Minibinder variants against human N-alpha-acetyltransferase 80

The target was the N-acetyltransferase domain of human N-alpha-acetyltransferase 80.

Target sequence: LTLEPVHRRPELLDACADLINDQWPRSRTSRLHSLGQSSDAFPLCLMLLSPHPTLEAAPVVVGHARLSRVLNQPQSLLVETVVVARALRGRGFGRRLMEGLEVFARARGFRKLHLTTHDQVHFYTHLGYQLGEPVQGLVFTSRRLPAT

Starting binder: RSLSPPAKDPIDVELGNEEEADAVVAAAMAAGAPPTLLIRRPGEPRWTSVPIRPGETISDVIRRFLRENGIDEDDEYDFSLRYQPPGFYLYKRN

The predicted pose of the binder on its target:
């Protein structure tokens, strides 16, 4: 298993979009636009990849997570859109994904990972996450104001 | 172990798509989790948080902010929309 940014593997973009849309449906255009925002400057979309049994076939996209900067916290990242392929759940890939994100973030000097969940508190607390205060990942948009 | 979806997707809202953004705001207001418009001058590190009032569109909020602050509309500003549904917020020190 490897953890790779979607912007470094554009041939996997459609498979990644399908993975996320299976859990949270959106139009294909909206999903591809969102994934197209991925960059080393964040937000950064990461894929958990498994080698295909056939050497020449593309790897299987097992899971995904998005990393965003946290407003007013330069050493923190927000983890969003955490998903494992439905057919592959219950096999420890969620743990592998989160552990990979932690290594990835630490290597880049980030000291804290944040997330929110409705119904997976037990899973994340088992991985060492604890209850905290709300934070916001920044959805950045720029617009010129019209001249008066 | 099965991994259910985490909290929320990021809101992929561009301020130029006002109908979609206003729908997100209306839904968040009805759910008791009112969103916040963030505004800054380009290059500034800090965002100003502007609360959205019931029934306001995003354009209404922008106009209200500019009027209340005496800001000339000949400058460029960055805008962002934050929407966070209810859920447990967790963190881990890395």
């Amino acid at each position: 298993l490897t953890l790779e940014p979607v912007h470094r593997r554009p041939e996997l973009l459609d498979a990644c979009a399908d993975l996320i849309n299976d859990q949270w449906p959106r139009s294909r255009t909206s999903r591809l636009h969102s994934l197209g925002q991925s960059s080393d400057a964040f937000p950064l979309c990461l894929m958990l990849l498994s080698p295909h049994p056939t050497l020449e076939a593309a790897p299987v996209v097992v899971g995904h997570a998005r990393l965003s900067r946290v407003l007013n916290q330069p050493q923190s990242l927000l983890v969003e859109t955490v998903v494992v392929a439905r057919a592959l759940r219950g096999r420890g890939f969620g743990r592998r994904l989160m552990e990979g994100l932690e290594v990835f973030a630490r290597a880049r000097g980030f000291r804290k990972l944040h997330l929110t969940t409705h119904d997976q508190v037990h899973f994340y607390t088992h991985l060492g996450y604890q209850l905290g205060e709300p934070v916001q990942g920044l959805v950045f948009t720029s617009r010129r104001l019209p001249a008066t | 172990r099965s991994l259910s979806p985490p909290a929320k997707d990021p809101i992929d809202v561009e301020l130029g798509n006002e109908e979609e953004a206003d729908a997100v705001v209306a839904a968040a207001m009805a759910a008791g989790a009112p969103p916040t418009l963030l505004i800054r001058r380009p290059g500034e590190p800090r965002w100003t948080s502007v609360p959205i009032r019931p029934g306001e569109t995003i354009s209404d909020v922008i106009r209200r902010f500019l009027r209340e602050n005496g800001i000339d509309e000949d400058d460029e500003y960055d805008f962002s929309l934050r929407y966070q549904p209810p859920g447990f917020y967790l963190y881990k020190r890395n």

All structures and binding outcomes described here were computed rather than measured.

(1) Mutating binder Gly87 to Ser made the modelled interface deteriorate relative to the starting design, which remained the reference. This loop glycine had only grazed target Thr117 and His118, and the variant could not be placed with confidence. The loop may need glycine's flexibility, although the contacts did not establish this.

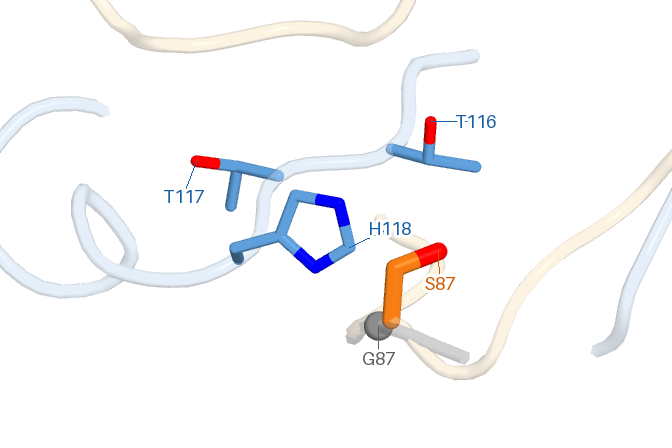
Binder Gly87 to Ser, with the old residue in gray, the new one in orange and target Thr116, Thr117 and His118 in blue. Only one of the repeated predictions is pictured each time, with dashes for its possible hydrogen bonds; the text counts only contacts that most of the models share.

(2) With Tyr77 to Glu and Phe88 to Leu, the modelled interface deteriorated. Binder Tyr77 had made little contact, whereas Phe88 had rested against target His118, Val121 and Leu131. No reliable pose emerged to show which mutation was responsible.

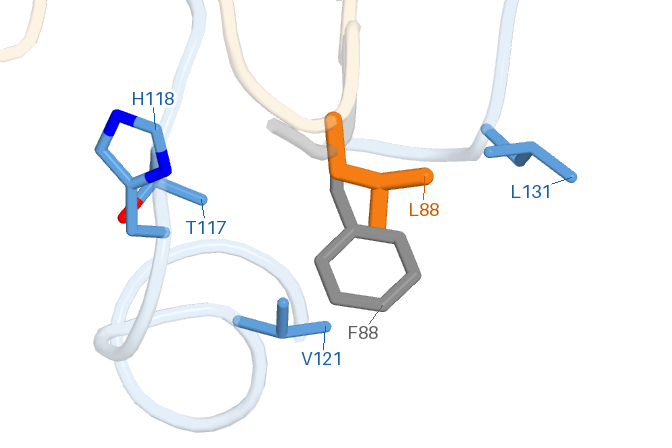
Binder Phe88 to Leu beside target Thr117, His118, Val121 and Leu131.

(3) Arg1 to His, Asp9 to His, Glu14 to Ser and Gly87 to His together worsened the modelled interface and left the pose uncertain. Of the original residues, only binder Asp9 had been firmly engaged, notably through salt bridges to target Arg26 and Arg31. Losing its negative charge plausibly contributed.

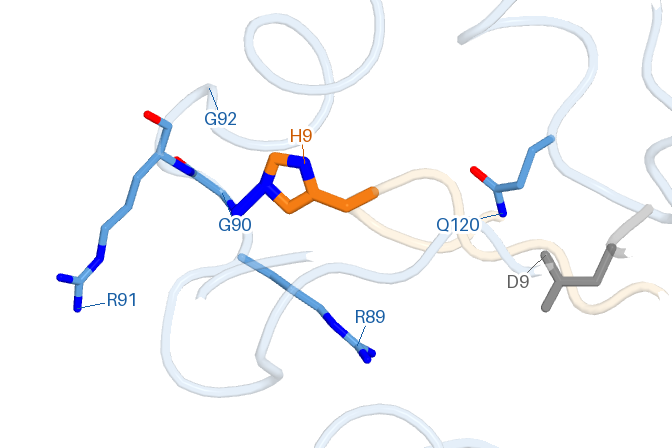
Binder Asp9 to His with target Arg89, Gly90, Arg91, Gly92 and Gln120, the old binder overlaid on the new pose.

(4) The variant combining Lys8 to Ser, Glu14 to Val, Pro45 to Leu and Tyr77 to Glu improved the modelled interface and became the reference. Binder Ser8 formed backbone hydrogen bonds with target Thr81 and Thr116, which the lysine had only brushed, suggesting that a smaller residue let the loop settle closer. Binder Leu45 added a hydrophobic contact with target Leu71, while binder positions 14 and 77 stayed peripheral. The pose also shifted, and no single mutation could be credited.

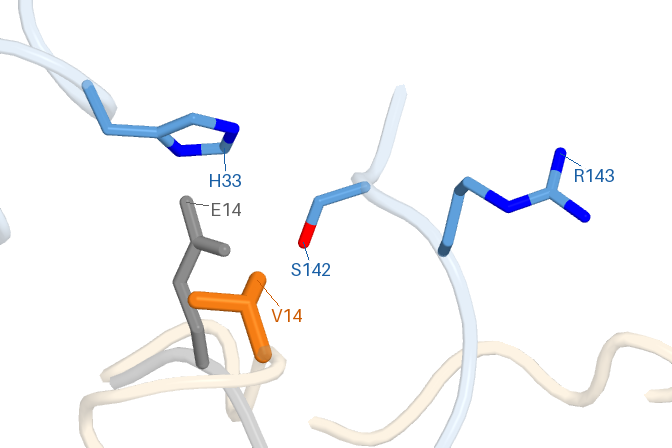
Binder Glu14 to Val with target His33, Ser142 and Arg143, the old binder overlaid on the new pose.

(5) Leu15 to Asp with Phe88 to Leu improved the modelled interface greatly, and both were carried forward. Binder position 15, previously almost unengaged, gained a backbone hydrogen bond with target Arg143. Binder Leu88 kept the backbone bond to target Thr117 and the contact with Leu131, but lost that with Val121. The new reference contained both mutations of variant 2, so their effect apparently depended on the rest of the sequence.

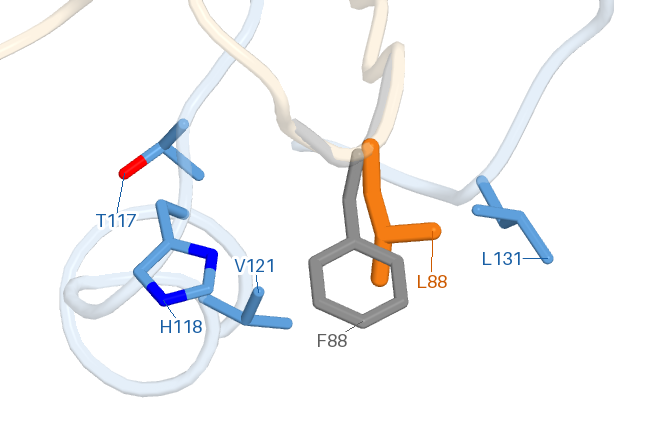
Binder Phe88 to Leu among target Thr117, His118, Val121 and Leu131.

(6) After Pro5 to Asp and Asn17 to Thr, the modelled interface deteriorated sharply. Binder Pro5 had lain against target Phe123 and Tyr124, an aromatic surface probably ill suited to a carboxylate, although the aspartate still contacted both. Binder Thr17 made firmer contact with target Ser30, but binder Ser8, Asp9 and Asp15 lost backbone hydrogen bonds.

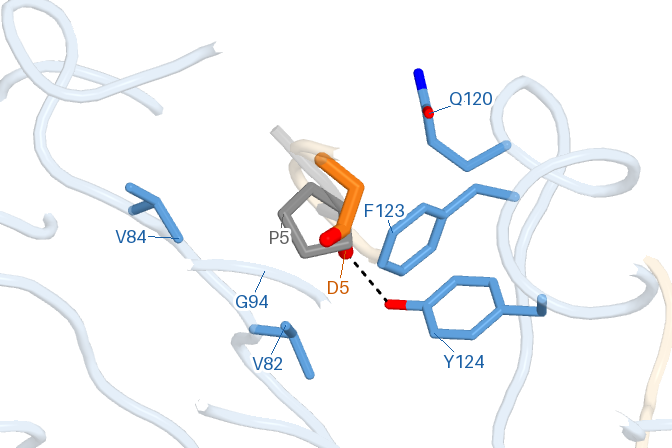
Binder Pro5 to Asp near target Val82, Val84, Gly94, Gln120, Phe123 and Tyr124.

(7) Pro5 to Val, Pro6 to Glu, Pro10 to Lys and Leu90 to Trp caused a large deterioration of the modelled interface, with no dependable pose. The prolines had contacted target residues including Phe123, Trp24 and Glu80, and binder Leu90 had nestled among target Leu115, Tyr124, Tyr129 and Leu131. A loosened loop or an overfilled hydrophobic site could each account for the result.

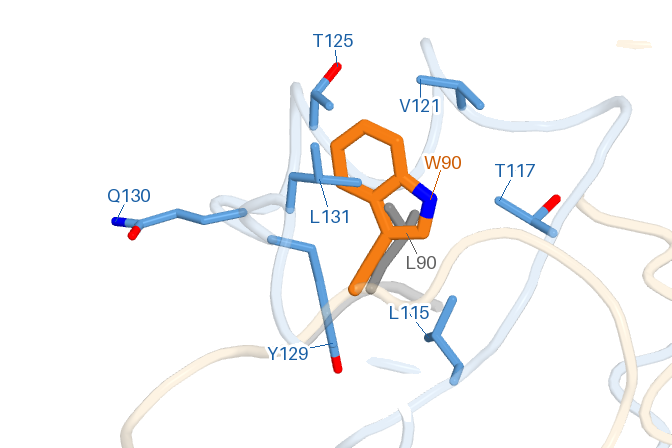
Binder Leu90 to Trp with target Leu115, Val121, Tyr129, Leu131 and their neighbours.

(8) When Val24 to Leu, Pro42 to Ala, Trp47 to Phe and Leu88 to Glu were combined, the modelled interface deteriorated. Binder Leu24 and Phe47 gained packing against target Arg26 and Val139, respectively, and binder position 42 remained unengaged. Binder Glu88 kept its backbone bond but exchanged target Leu131 for Val121. A charge beside that nonpolar residue may have been costly, as may the loss of the backbone bond from binder Asp15 to target Arg143.

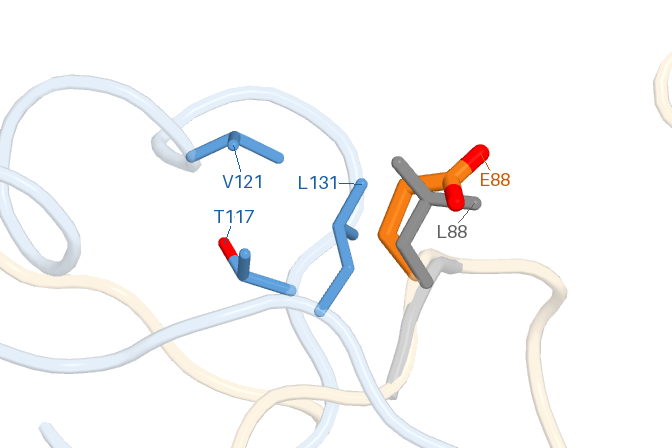
Binder Leu88 to Glu beside target Thr117, Val121 and Leu131.

(9) Leu81 to Asp alone made the modelled interface much worse. Binder Leu81 had leaned on target Arg143, and the aspartate formed a salt bridge with it instead. However, the pose shifted, and binder Pro6, Ala7 and Ser8 lost contacts with target Gln120, Val82 and Thr81, respectively. The new charge pair apparently could not compensate for the lost nonpolar packing and the disturbed loop.

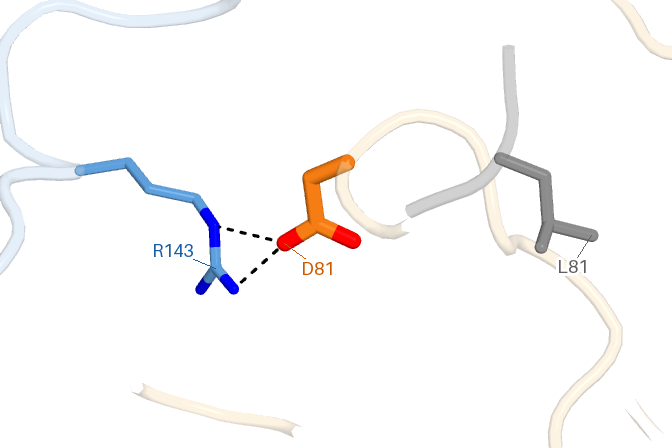
Binder Leu81 to Asp with target Arg143, the old binder overlaid on the new pose.

(10) With Trp47 to Phe on its own, the modelled interface deteriorated. The smaller ring retained the contacts with target Gln136 and added Val139, so local contacts did not explain the result. Elsewhere, binder Pro6 lost its packing with target Gln120, and binder Asp15 its backbone bond to target Arg143. This mutation may therefore have contributed to the outcome of variant 8.

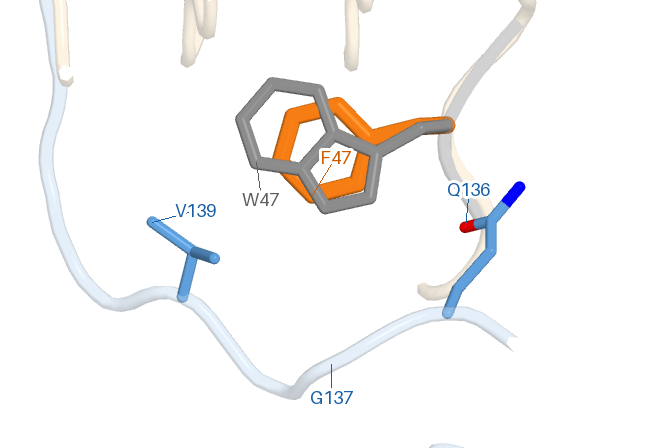
Binder Trp47 to Phe next to target Gln136, Gly137 and Val139.

(11) Val14 to Asp, Glu77 to Tyr, Leu88 to Tyr and Asn94 to Gln left the modelled interface essentially unchanged, and the reference was retained. Binder positions 14 and 77 stayed marginal, and binder Tyr88 reached target Val121 as well as Leu131. Binder Gln94 preserved hydrogen bonds to the backbone of target Glu102 and Arg111. Binder Asp15 lost its backbone bond to target Arg143 but gained a salt bridge to Arg144, a possible compensation.

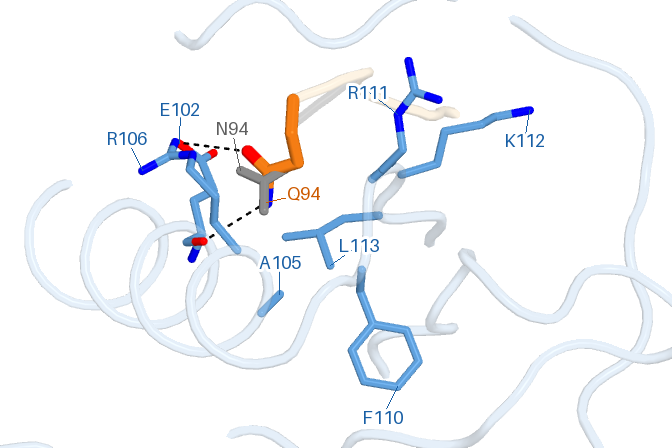
Binder Asn94 to Gln with target Glu102, Arg106, Phe110, Arg111 and nearby residues.

(12) Under Asp9 to Leu, Asp12 to Gln, Glu20 to Thr and Tyr89 to His, the modelled interface deteriorated severely, and the binder had no reliable placement. The charge that paired with target Arg26 and Arg31 was gone from binder position 9. Also at risk were the hydrogen bonds from binder Glu20 to target Ser27 and Ser30, the contact of binder Asp12 with target Thr141, and the packing of binder Tyr89 around target Pro134. These effects could not be separated.

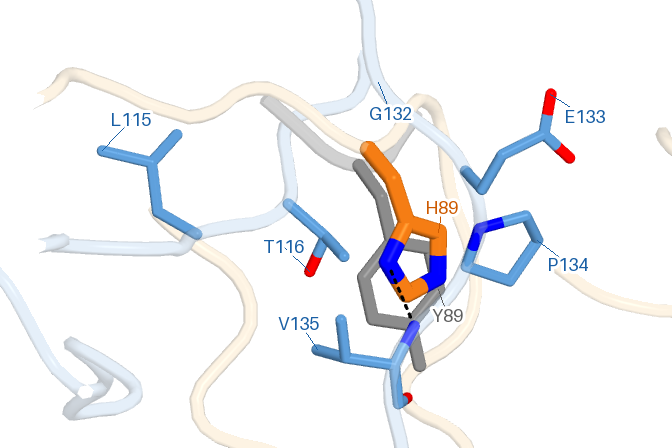
Binder Tyr89 to His alongside target Leu115, Thr116 and Gly132 through Val135.

(13) Pairing Asp9 to Leu with Phe79 to Asp produced a far poorer modelled interface and no trustworthy pose. Binder Phe79 had only skimmed target Arg143, so the salt bridges of binder Asp9 seemed the likelier loss. Every variant that replaced Asp9 fared worse, although none changed it alone.

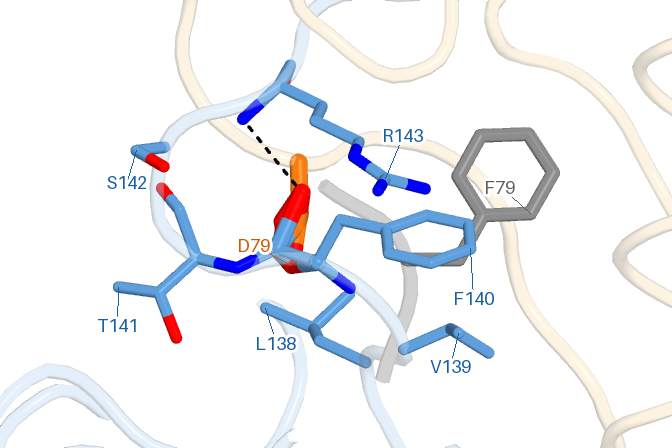
Binder Phe79 to Asp with target Leu138 through Arg143, the old binder overlaid on the new pose.

(14) The single mutation Ile11 to Trp led to a steep deterioration of the modelled interface. Binder Ile11 had sat against target Arg26, which also engaged binder Asp9 and Glu20. The bulky indole may have crowded this junction, but the pose was too uncertain to confirm it.

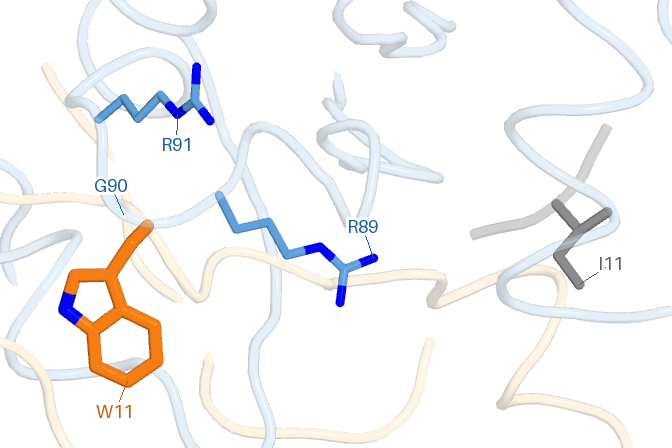
Binder Ile11 to Trp with target Arg89, Gly90 and Arg91, the old binder overlaid on the new pose.

(15) With Ile62 to Leu, the modelled interface improved, and this variant became the reference. Both side chains, set in the binder's second helix, made only glancing contact with target Arg143, but binder Glu76 gained a backbone hydrogen bond to that arginine. The benefit may have been indirect, through altered packing within the binder.

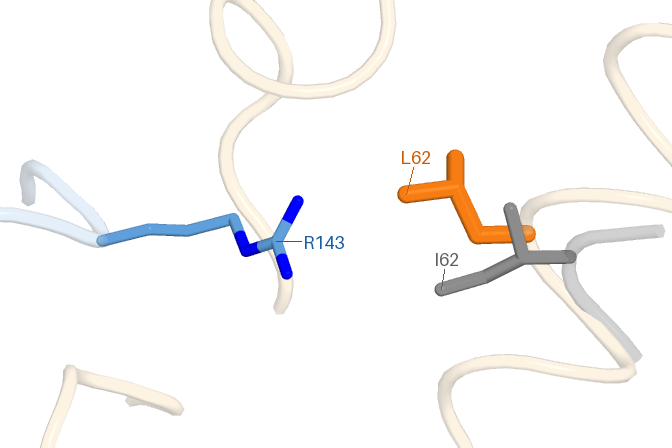
Binder Ile62 to Leu near target Arg143.

Variant 15 was the best overall, with a modelled interface greatly improved over the start. It carried Lys8 to Ser, Glu14 to Val, Leu15 to Asp, Pro45 to Leu, Ile62 to Leu, Tyr77 to Glu and Phe88 to Leu.

Final binder: RSLSPPASDPIDVVDGNEEEADAVVAAAMAAGAPPTLLIRRPGELRWTSVPIRPGETISDVLRRFLRENGIDEDDEEDFSLRYQPPGLYLYKRN

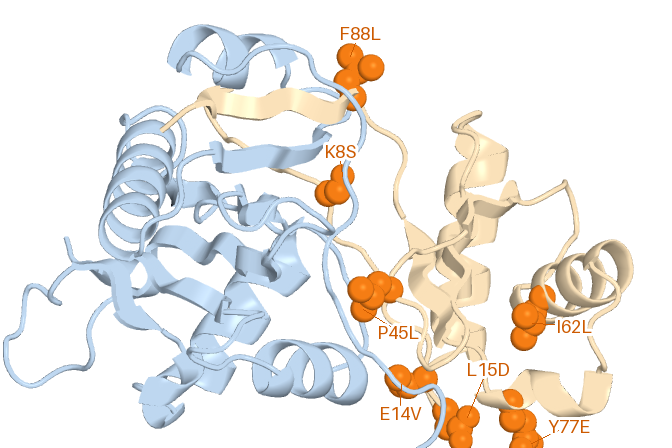
The final complex, with the target in pale blue, the binder in pale orange and side chains differing from the start as orange spheres.

The predictions favored a binder that held this target with an N-terminal loop and a C-terminal strand. In the loop, they favored prolines at 5 and 6 against target aromatic residues, a small residue at 8, an acid at 9 facing target Arg26 and Arg31, and a moderately sized hydrophobic residue at 11. The strand, binder residues 88 to 92, paired with the target backbone. It accommodated leucine or an aromatic residue at 88, and placed Leu90 in a hydrophobic site, tyrosines at 89 and 91 along the surface and Lys92 against target Glu102. Between these segments, the favored binder had Asp15 and Leu81 at target Arg143, Leu45 on target Leu71, Trp47 on target Gln136, and leucine at 62.

Among single mutations, the predictions disfavored tryptophan at binder position 11, phenylalanine at 47, aspartate at 81 and serine at 87. Less certainly, because the evidence came from combined mutations, they argued against removing the charge at 9, placing an acid at 5 or 88, and enlarging the side chain at 90.